Side-chain chemistry of a minibinder against a HEPN AbiU2-like protein

How can a small protein cover a surface where prolines, methionines and leucines lie among charged side chains and exposed backbone? It has to bury the nonpolar groups without leaving the polar ones short of partners. That is the problem posed by this site, a stretch of strands and loops on a bacterial HEPN AbiU2-like domain-containing protein.

Target sequence: MNVNESKSLLHWNYFLALESDVERLARFVEFAGNNFDTYSIEIAHLFLAAASEVDVVTKQLCLLVDTAANPKNIEQYRAVLRRCLPEIENSLITIPRYGLDFRPWGSWENGETPDWWSAHNKVKHQRGEHFALANLKNVLNAMAGLFVVVLYYYRHVIDDRRIEPPPNLFTPPADLAMVCPTLGGPMALYFTEDER

Starting minibinder, 86 residues: MTDEQVIAIMKYFNKRFLSGGYQFYVDVEVSDGSKIFTLEDALDAVENGTEDEETLAAIRKYLRRNVKYLLLEFSEEQLLEFGKLA

In silico complex, binder last:
């Protein structure tokens, strides 16, 4: 077992922990369109945690793809990533168990900040006024957004195109990565070759 | 690798996924939007022609892509042998 790979997987392990917590929400509210406006304290905690991690990982991804950049906000992240990883905004993330899909960065195509990002800022600064924005739709989009940037981060940094364990709920775009069995039996996530 | 070989390989892995407690899904985009299948339903559709031709073509493309990922872990000879066990 490669201990260095375990230590370098900080953002992967953090995503998996958040995913596990999000998965537990389904015990209380079904992941379906009729429930997307459902909000709660637990959803708010997970939403804000996911959005905070998005900020951390997206900044680090920007620095990986452009070592001269010093982006400080979402608009500056977009500017770096549109130049260096233009495909990222079109990433489709799915939750197949519930038949859901998300394009969490899709608004960047039109130069717009994602609605779930704007929502998290409102909830973070004025939860009492904007508590209803901490809802199921927004936490799932924030988690999908996090998964996109975590996937691109590790495709860039991981040497053997393999990361484990795979997520249980979220599925990557098939042209970026797929989950496959290993020779030893456990499942792993394999990345496509970086053609850049 | 023929379509029949790809199907046989994926049938073998469907059994392996399920015995390991993992439900694998096939997720395709067609002109009508996204369609999501369990791997078993996707394999049944391709074998029995139970979907329209656009959907069947998308499923076959997805399965071939998955085999390309399996070649990162397994040799072609191993995969073909697994297909014979399906």
């Amino acid at each position: 077992m490669n201990v260095n790979e375990s230590k370098s997987l900080l953002h992967w392990n953090y995503f998996l922990a958040l995913e596990s917590d999000v998965e537990r929400l389904a015990r209380f509210v079904e992941f379906a369109g009729n429930n997307f406006d459902t909000y709660s304290i637990e959803i708010a905690h997970l939403f804000l945690a996911a959005a905070s991690e998005v900020d951390v990982v997206t900044k680090q991804l920007c620095l990986l793809v452009d070592t001269a950049a010093n982006p400080k906000n979402i608009e500056q992240y977009r500017a770096v990533l549109r130049r260096c990883l233009p495909e990222i905004e079109n990433s489709l993330i799915t939750i197949p168990r519930y038949g859901l899909d998300f394009r969490p960065w899709g608004s960047w195509e039109n130069g717009e900040t994602p609605d779930w990002w704007s929502a998290h800022n409102k909830v973070k600064h004025q939860r009492g006024e904007h508590f209803a924005l901490a809802n199921l739709k927004n936490v799932l989009n924030a988690m999908a957004g996090l998964f996109v940037v975590v996937l691109y981060y590790y495709r860039h940094v991981i040497d053997d195109r393999r990361i484990e364990p795979p997520p249980n709920l979220f599925t990557p775009p098939a042209d970026l990565a797929m989950v496959c069995p290993t020779l030893g039996g456990p499942m792993a996530l394999y990345f496509t070759e970086d053609e850049r | 690798m023929t379509d029949e070989q790809v199907i046989a390989i994926m049938k073998y892995f469907n059994k392996r996924f399920l015995s390991g407690g993992y439900q694998f899904y096939v997720d395709v985009e067609v002109s009508d939007g996204s369609k999501i299948f369990t791997l078993e339903d996707a394999l049944d559709a391709v074998e029995n022609g139970t979907e329209d031709e656009e959907t069947l073509a998308a499923i076959r493309k997805y399965l071939r892509r998955n085999v390309k990922y399996l070649l990162l872990e397994f040799s072609e000879e191993q995969l073909l042998e697994f297909g014979k066990l399906a």

All structures here, and the direction of every change in binding, are computed predictions that no measurement has confirmed.

In the starting model, the binder's strands lie against the target from L92 to R103, while its first and third helices meet the region around target P181. Every mutation is in the binder, and each variant is ranked against the running best, which at first is the starting design.

1. Q: Binder loop residue F74 rests against target P181 and L183. Is F to S at position 74 predicted to harm or help the complex? A: To harm it, so F74 stays. The variant has no reliable modelled placement, but a small, polar serine probably leaves these nonpolar residues poorly covered.

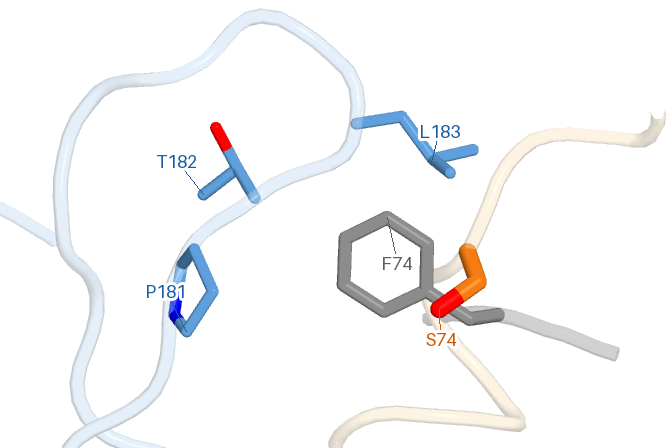
F to S at position 74, with the old side chain gray, the new one orange, and target P181, T182 and L183 blue. Dashes in these pictures mark polar contacts in a single prediction; the text counts only contacts that most of the models share.

2. Q: I36, on the binder's second strand, touches target P96 and G99. Does I to M at position 36 compromise binding? A: Yes, predicted binding suffers, and I36 is kept. Where methionine would sit is uncertain. Isoleucine's branched, strand-favoring shape may fit here better than a flexible chain.

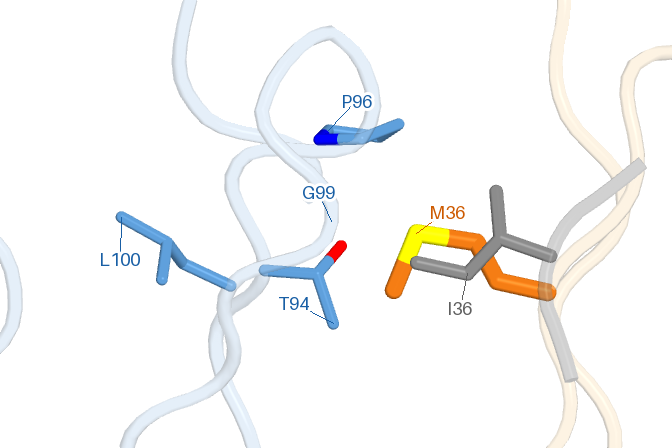
I to M at position 36, beside target T94, P96, G99 and L100.

3. Q: Y25, on the binder's first strand, leans on target P96. How is binding affected by Y to E at position 25? A: Negatively, by prediction, so tyrosine remains. No dependable complex emerges. Aromatic rings often stack well on proline, and a charged glutamate is presumably a poor substitute.

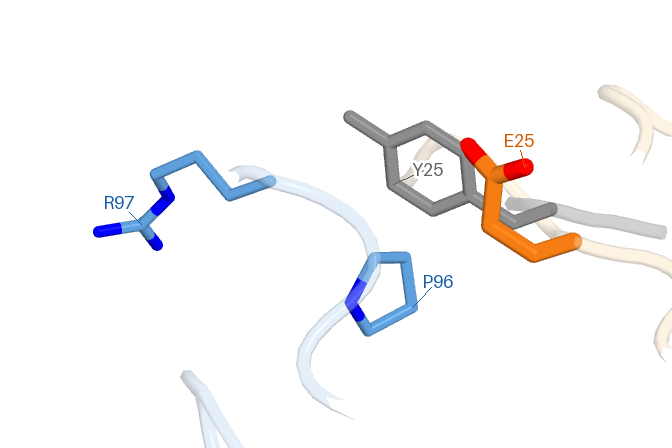
Y to E at position 25, beside target P96 and R97.

4. Q: On the binder's third helix, L72 touches target R161 and Y190. Its neighbor E73 forms a salt bridge with target R162, hydrogen bonds to Y190 and the L183 backbone, and lies against T182. Are L to E at position 72 and E to H at position 73 together harmful or helpful? A: Harmful, in the prediction, and neither is kept. The new contacts are uncertain, and the cost could come from losing leucine's packing, glutamate's charge or both.

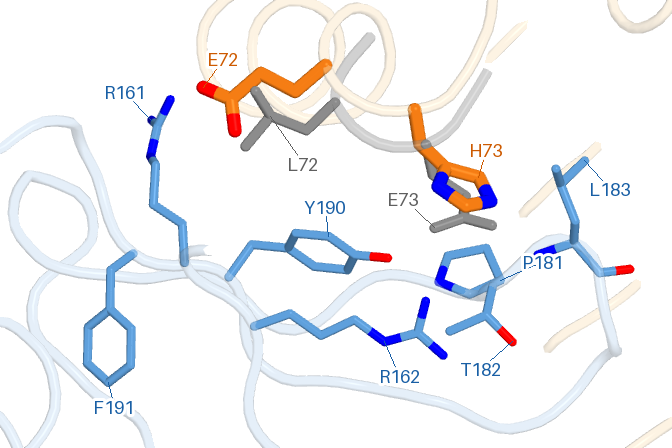
L to E at position 72 and E to H at position 73, overlaid on the earlier design's pose near target R161, R162, L183 and Y190.

5. Q: Does Y to I at position 25, replacing the ring on target P96 with a branched hydrocarbon, compromise binding? A: Yes, it is expected to, and Y25 stays. The variant cannot be placed with confidence, but the result suggests that nonpolar character alone is not enough here.

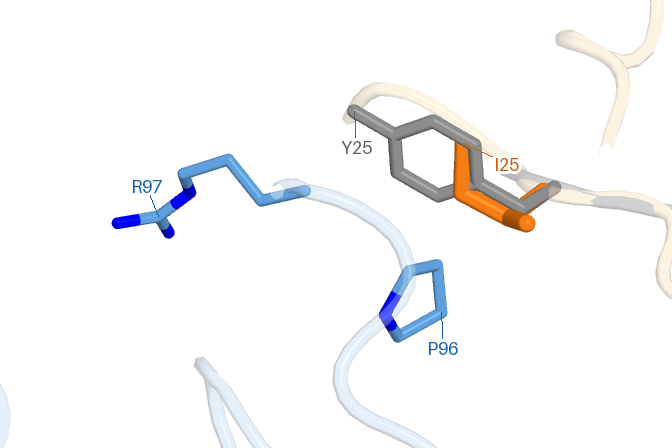
Y to I at position 25, overlaid on the earlier design's pose near target P96 and R97.

6. Q: F17, on the binder's first helix, covers target P181 and M187, while E73 pairs with target R162. How is binding affected by F to W at position 17 with E to Y at position 73? A: Negatively, as computed, so both are dropped. With no trustworthy geometry, crowding by larger rings and loss of the salt bridge both remain possible causes.

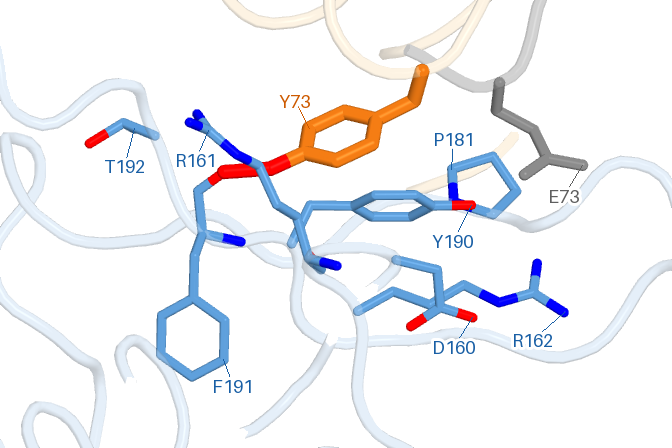
E to Y at position 73, with nearby target residues including R161, R162, P181 and Y190.

7. Q: Is Y to M at position 25, which puts a flexible chain in place of the ring against target P96, harmful or helpful? A: Harmful to predicted binding, and Y25 again remains. The arrangement is unresolved, but with glutamate, isoleucine and methionine all ranking below tyrosine, a flat ring looks like the useful feature.

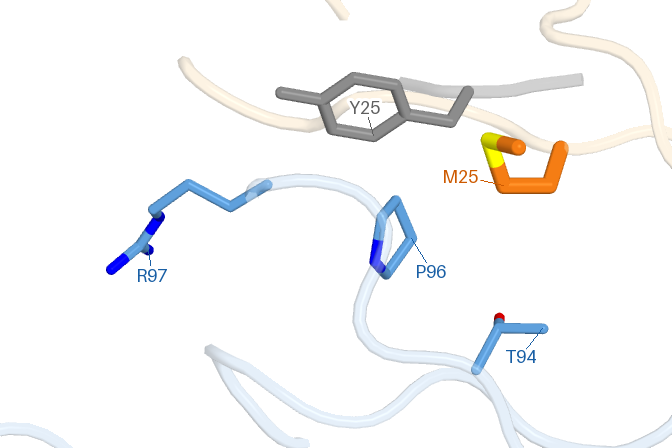
Y to M at position 25, beside target T94, P96 and R97.

8. Q: F13, on the binder's first helix, contacts target P181. Does F to G at position 13 compromise binding? A: Yes, modelled binding weakens, and F13 is retained. No clear binding mode appears. Glycine removes the side chain and may also loosen the helix.

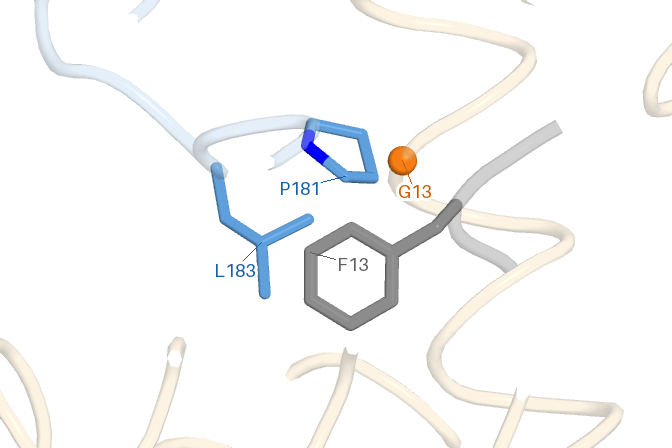
F to G at position 13, beside target P181 and L183.

9. Q: Binder E73 bonds with target R162, L183 and Y190, whereas Q78, on the fourth helix, only grazes L183. How is binding affected by E to A at position 73 with Q to D at position 78? A: Negatively, by prediction, and the running best is unchanged. The new contacts are unknown. Alanine cannot make glutamate's polar bonds, which is a plausible cause, though the two mutations are not separated.

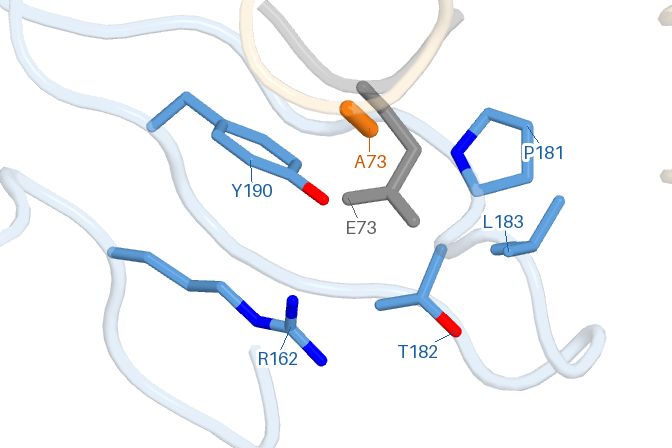
E to A at position 73, with target R162, P181, T182, L183 and Y190.

10. Q: On the binder's third helix, L70 sits against target C180 and P181, a turn from E73 and its salt bridge to target R162. Are L to I at position 70 and E to I at position 73 harmful or helpful? A: Harmful, as computed, and neither carries forward. The model settles on no firm placement. Lost polar bonds could be responsible, as could isoleucine's branching close to the helix backbone.

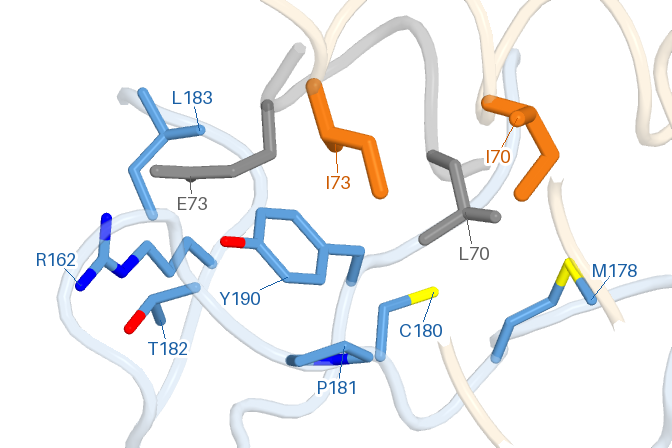
L to I at position 70 and E to I at position 73, with target residues including R162, C180, P181 and Y190.

11. Q: S34, on the binder's second strand, hydrogen bonds to target D101. Does S to V at position 34 compromise binding? A: No, it greatly strengthens predicted binding, and this variant becomes the running best. Valine gives up the hydrogen bond and nestles against target L92 and D101. Binder D27 and I36 gain packing against target T94, while binder E29 loses its contact with L92. Valine suits a strand, and burying nonpolar surface here probably outweighs a bond for which water competes.

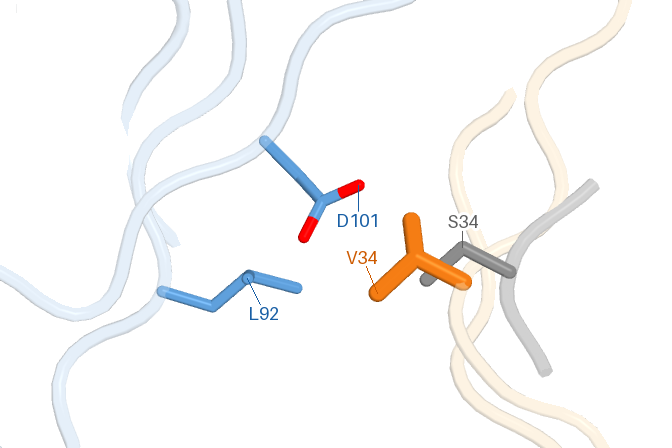
S to V at position 34, beside target L92 and D101.

12. Q: How is binding affected by F to I at position 13, where the binder's ring meets target P181? A: Hardly at all, in the prediction, so the running best keeps F13. Isoleucine still reaches P181. Taken with the glycine result, this suggests that the position needs nonpolar bulk but can do without a ring.

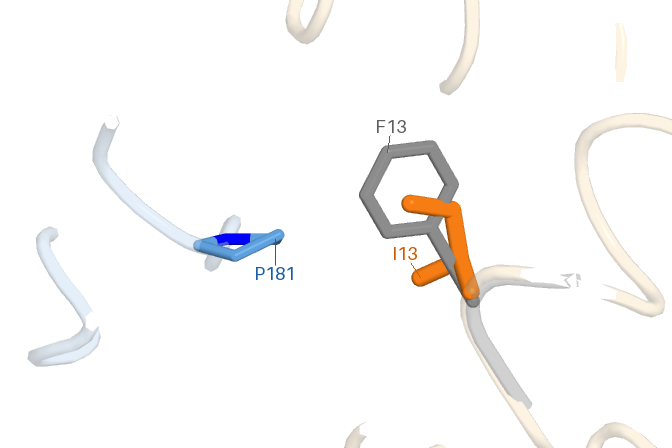
F to I at position 13, beside target P181.

13. Q: Binder E73 still pairs with target R162, touches T182 and hydrogen bonds to Y190 and the L183 backbone. Is E to W at position 73, on its own, harmful or helpful? A: It is predicted to be very harmful, and E73 stays. Tryptophan lies against R162, L183 and Y190 and keeps a hydrogen bond to Y190, but the salt bridge and backbone bond disappear. Binder L72 also loses touch with target R161. Added bulk apparently cannot replace a well-placed negative charge, a reading consistent with every earlier pair that removes E73.

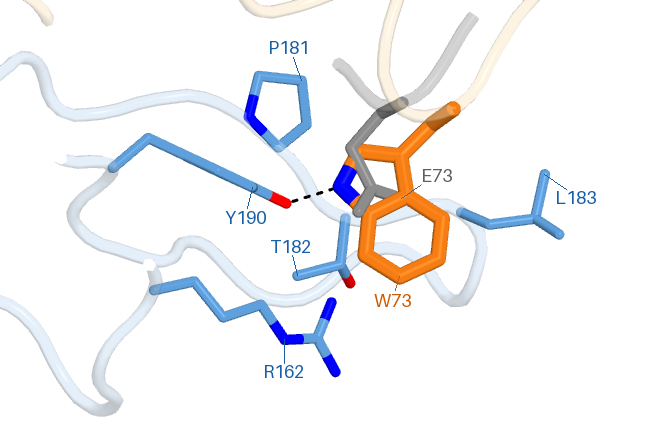
E to W at position 73, with target R162, P181, T182, L183 and Y190.

14. Q: Binder loop residue F24 only brushes target V179. Does F to Y at position 24 compromise binding? A: No, computed binding improves, and Y24 joins V34 in the running best. Tyrosine presses against V179 and hydrogen bonds to its backbone, although binder Y69 loses its bond to the backbone of target A177. The added hydroxyl likely turns a loose contact into an anchored one.

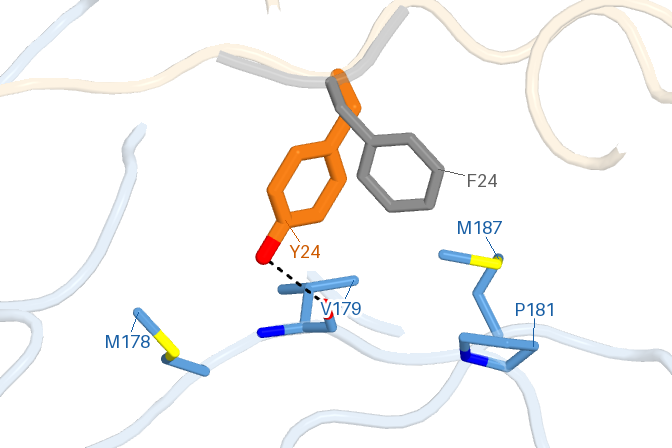
F to Y at position 24, with target M178, V179, P181 and M187.

15. Q: Y69, on the binder's third helix, hydrogen bonds to the backbone of target A174 and touches A177, M178, Y190 and T192. How is binding affected by Y to V at position 69? A: Predicted binding is about the same, so the running best stands. Valine loses the hydrogen bond but contacts target M178, C180 and Y190. This compact nonpolar packing may make up for its shorter reach.

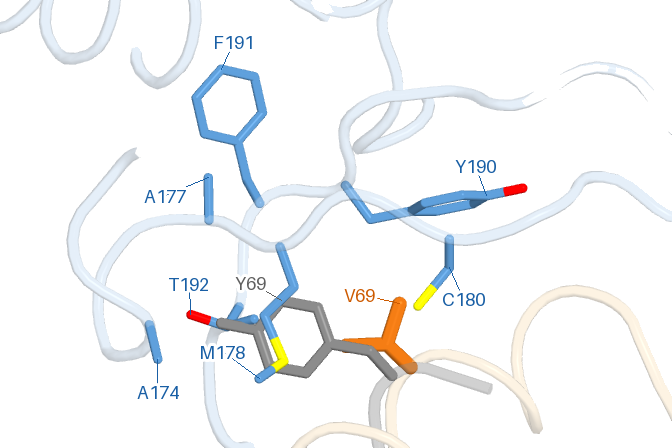
Y to V at position 69, with target residues including A174, M178, C180 and Y190.

16. Q: D27, on the binder's first strand, touches and hydrogen bonds to target T94, while Y69 spans the target patch around A174, M178 and Y190. Are D to P at position 27 and Y to V at position 69 together harmful or helpful? A: Helpful, by prediction, and both enter the running best. Proline only skims target T94 and T171, valine again meets M178, C180 and Y190, and binder Y24 gains contact with target M187. Since V69 alone is roughly neutral, the gain points to P27, by itself or in combination with V69. Proline's sparse contacts do not explain why.

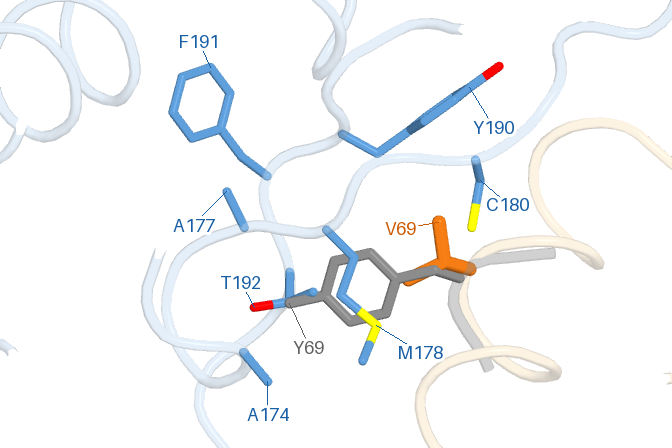
Y to V at position 69, one mutation of the pair, near target A174, M178, C180 and Y190.

The overall best design carries V34, Y24, P27 and V69. It ranks far above the start in predicted binding, and its interface is modelled with confidence.

Final sequence: MTDEQVIAIMKYFNKRFLSGGYQYYVPVEVSDGVKIFTLEDALDAVENGTEDEETLAAIRKYLRRNVKVLLLEFSEEQLLEFGKLA

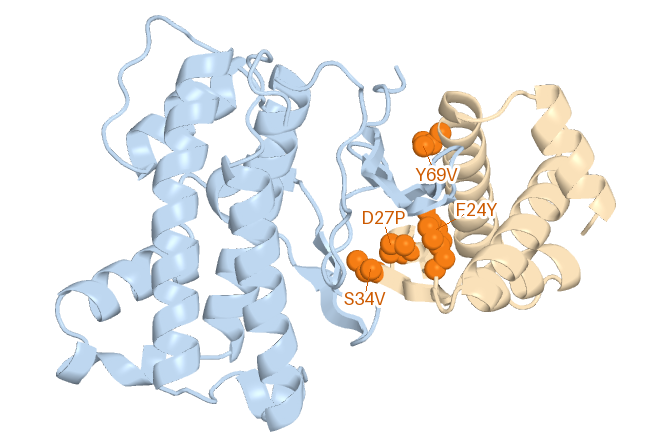
The whole final complex, with the target pale blue, the binder pale orange, and side chains that differ from the start as orange spheres.

What does this target want from a binder? Along the binder's strands, the predictions favor branched nonpolar side chains, with V34 against target L92 and I36 against T94, P96 and G99, plus an aromatic ring at position 25 over P96. Around target C180, P181, L183 and M187, they favor nonpolar cover, supplied by binder F13, F17, L70 and F74. Position 13 also accepts isoleucine, and position 69 accepts valine, which does better alongside proline at 27.

The favored polar groups have specific partners: glutamate at 73 for target R162, Y190 and the L183 backbone, and tyrosine at 24 for the V179 backbone. The final model also has salt bridges from binder E29 to target R103 and from binder K68 to target E195, though no trial tests them. The predictions argue against replacing E73, removing the ring at 25, putting methionine at 36, or shrinking 13 to glycine or 74 to serine.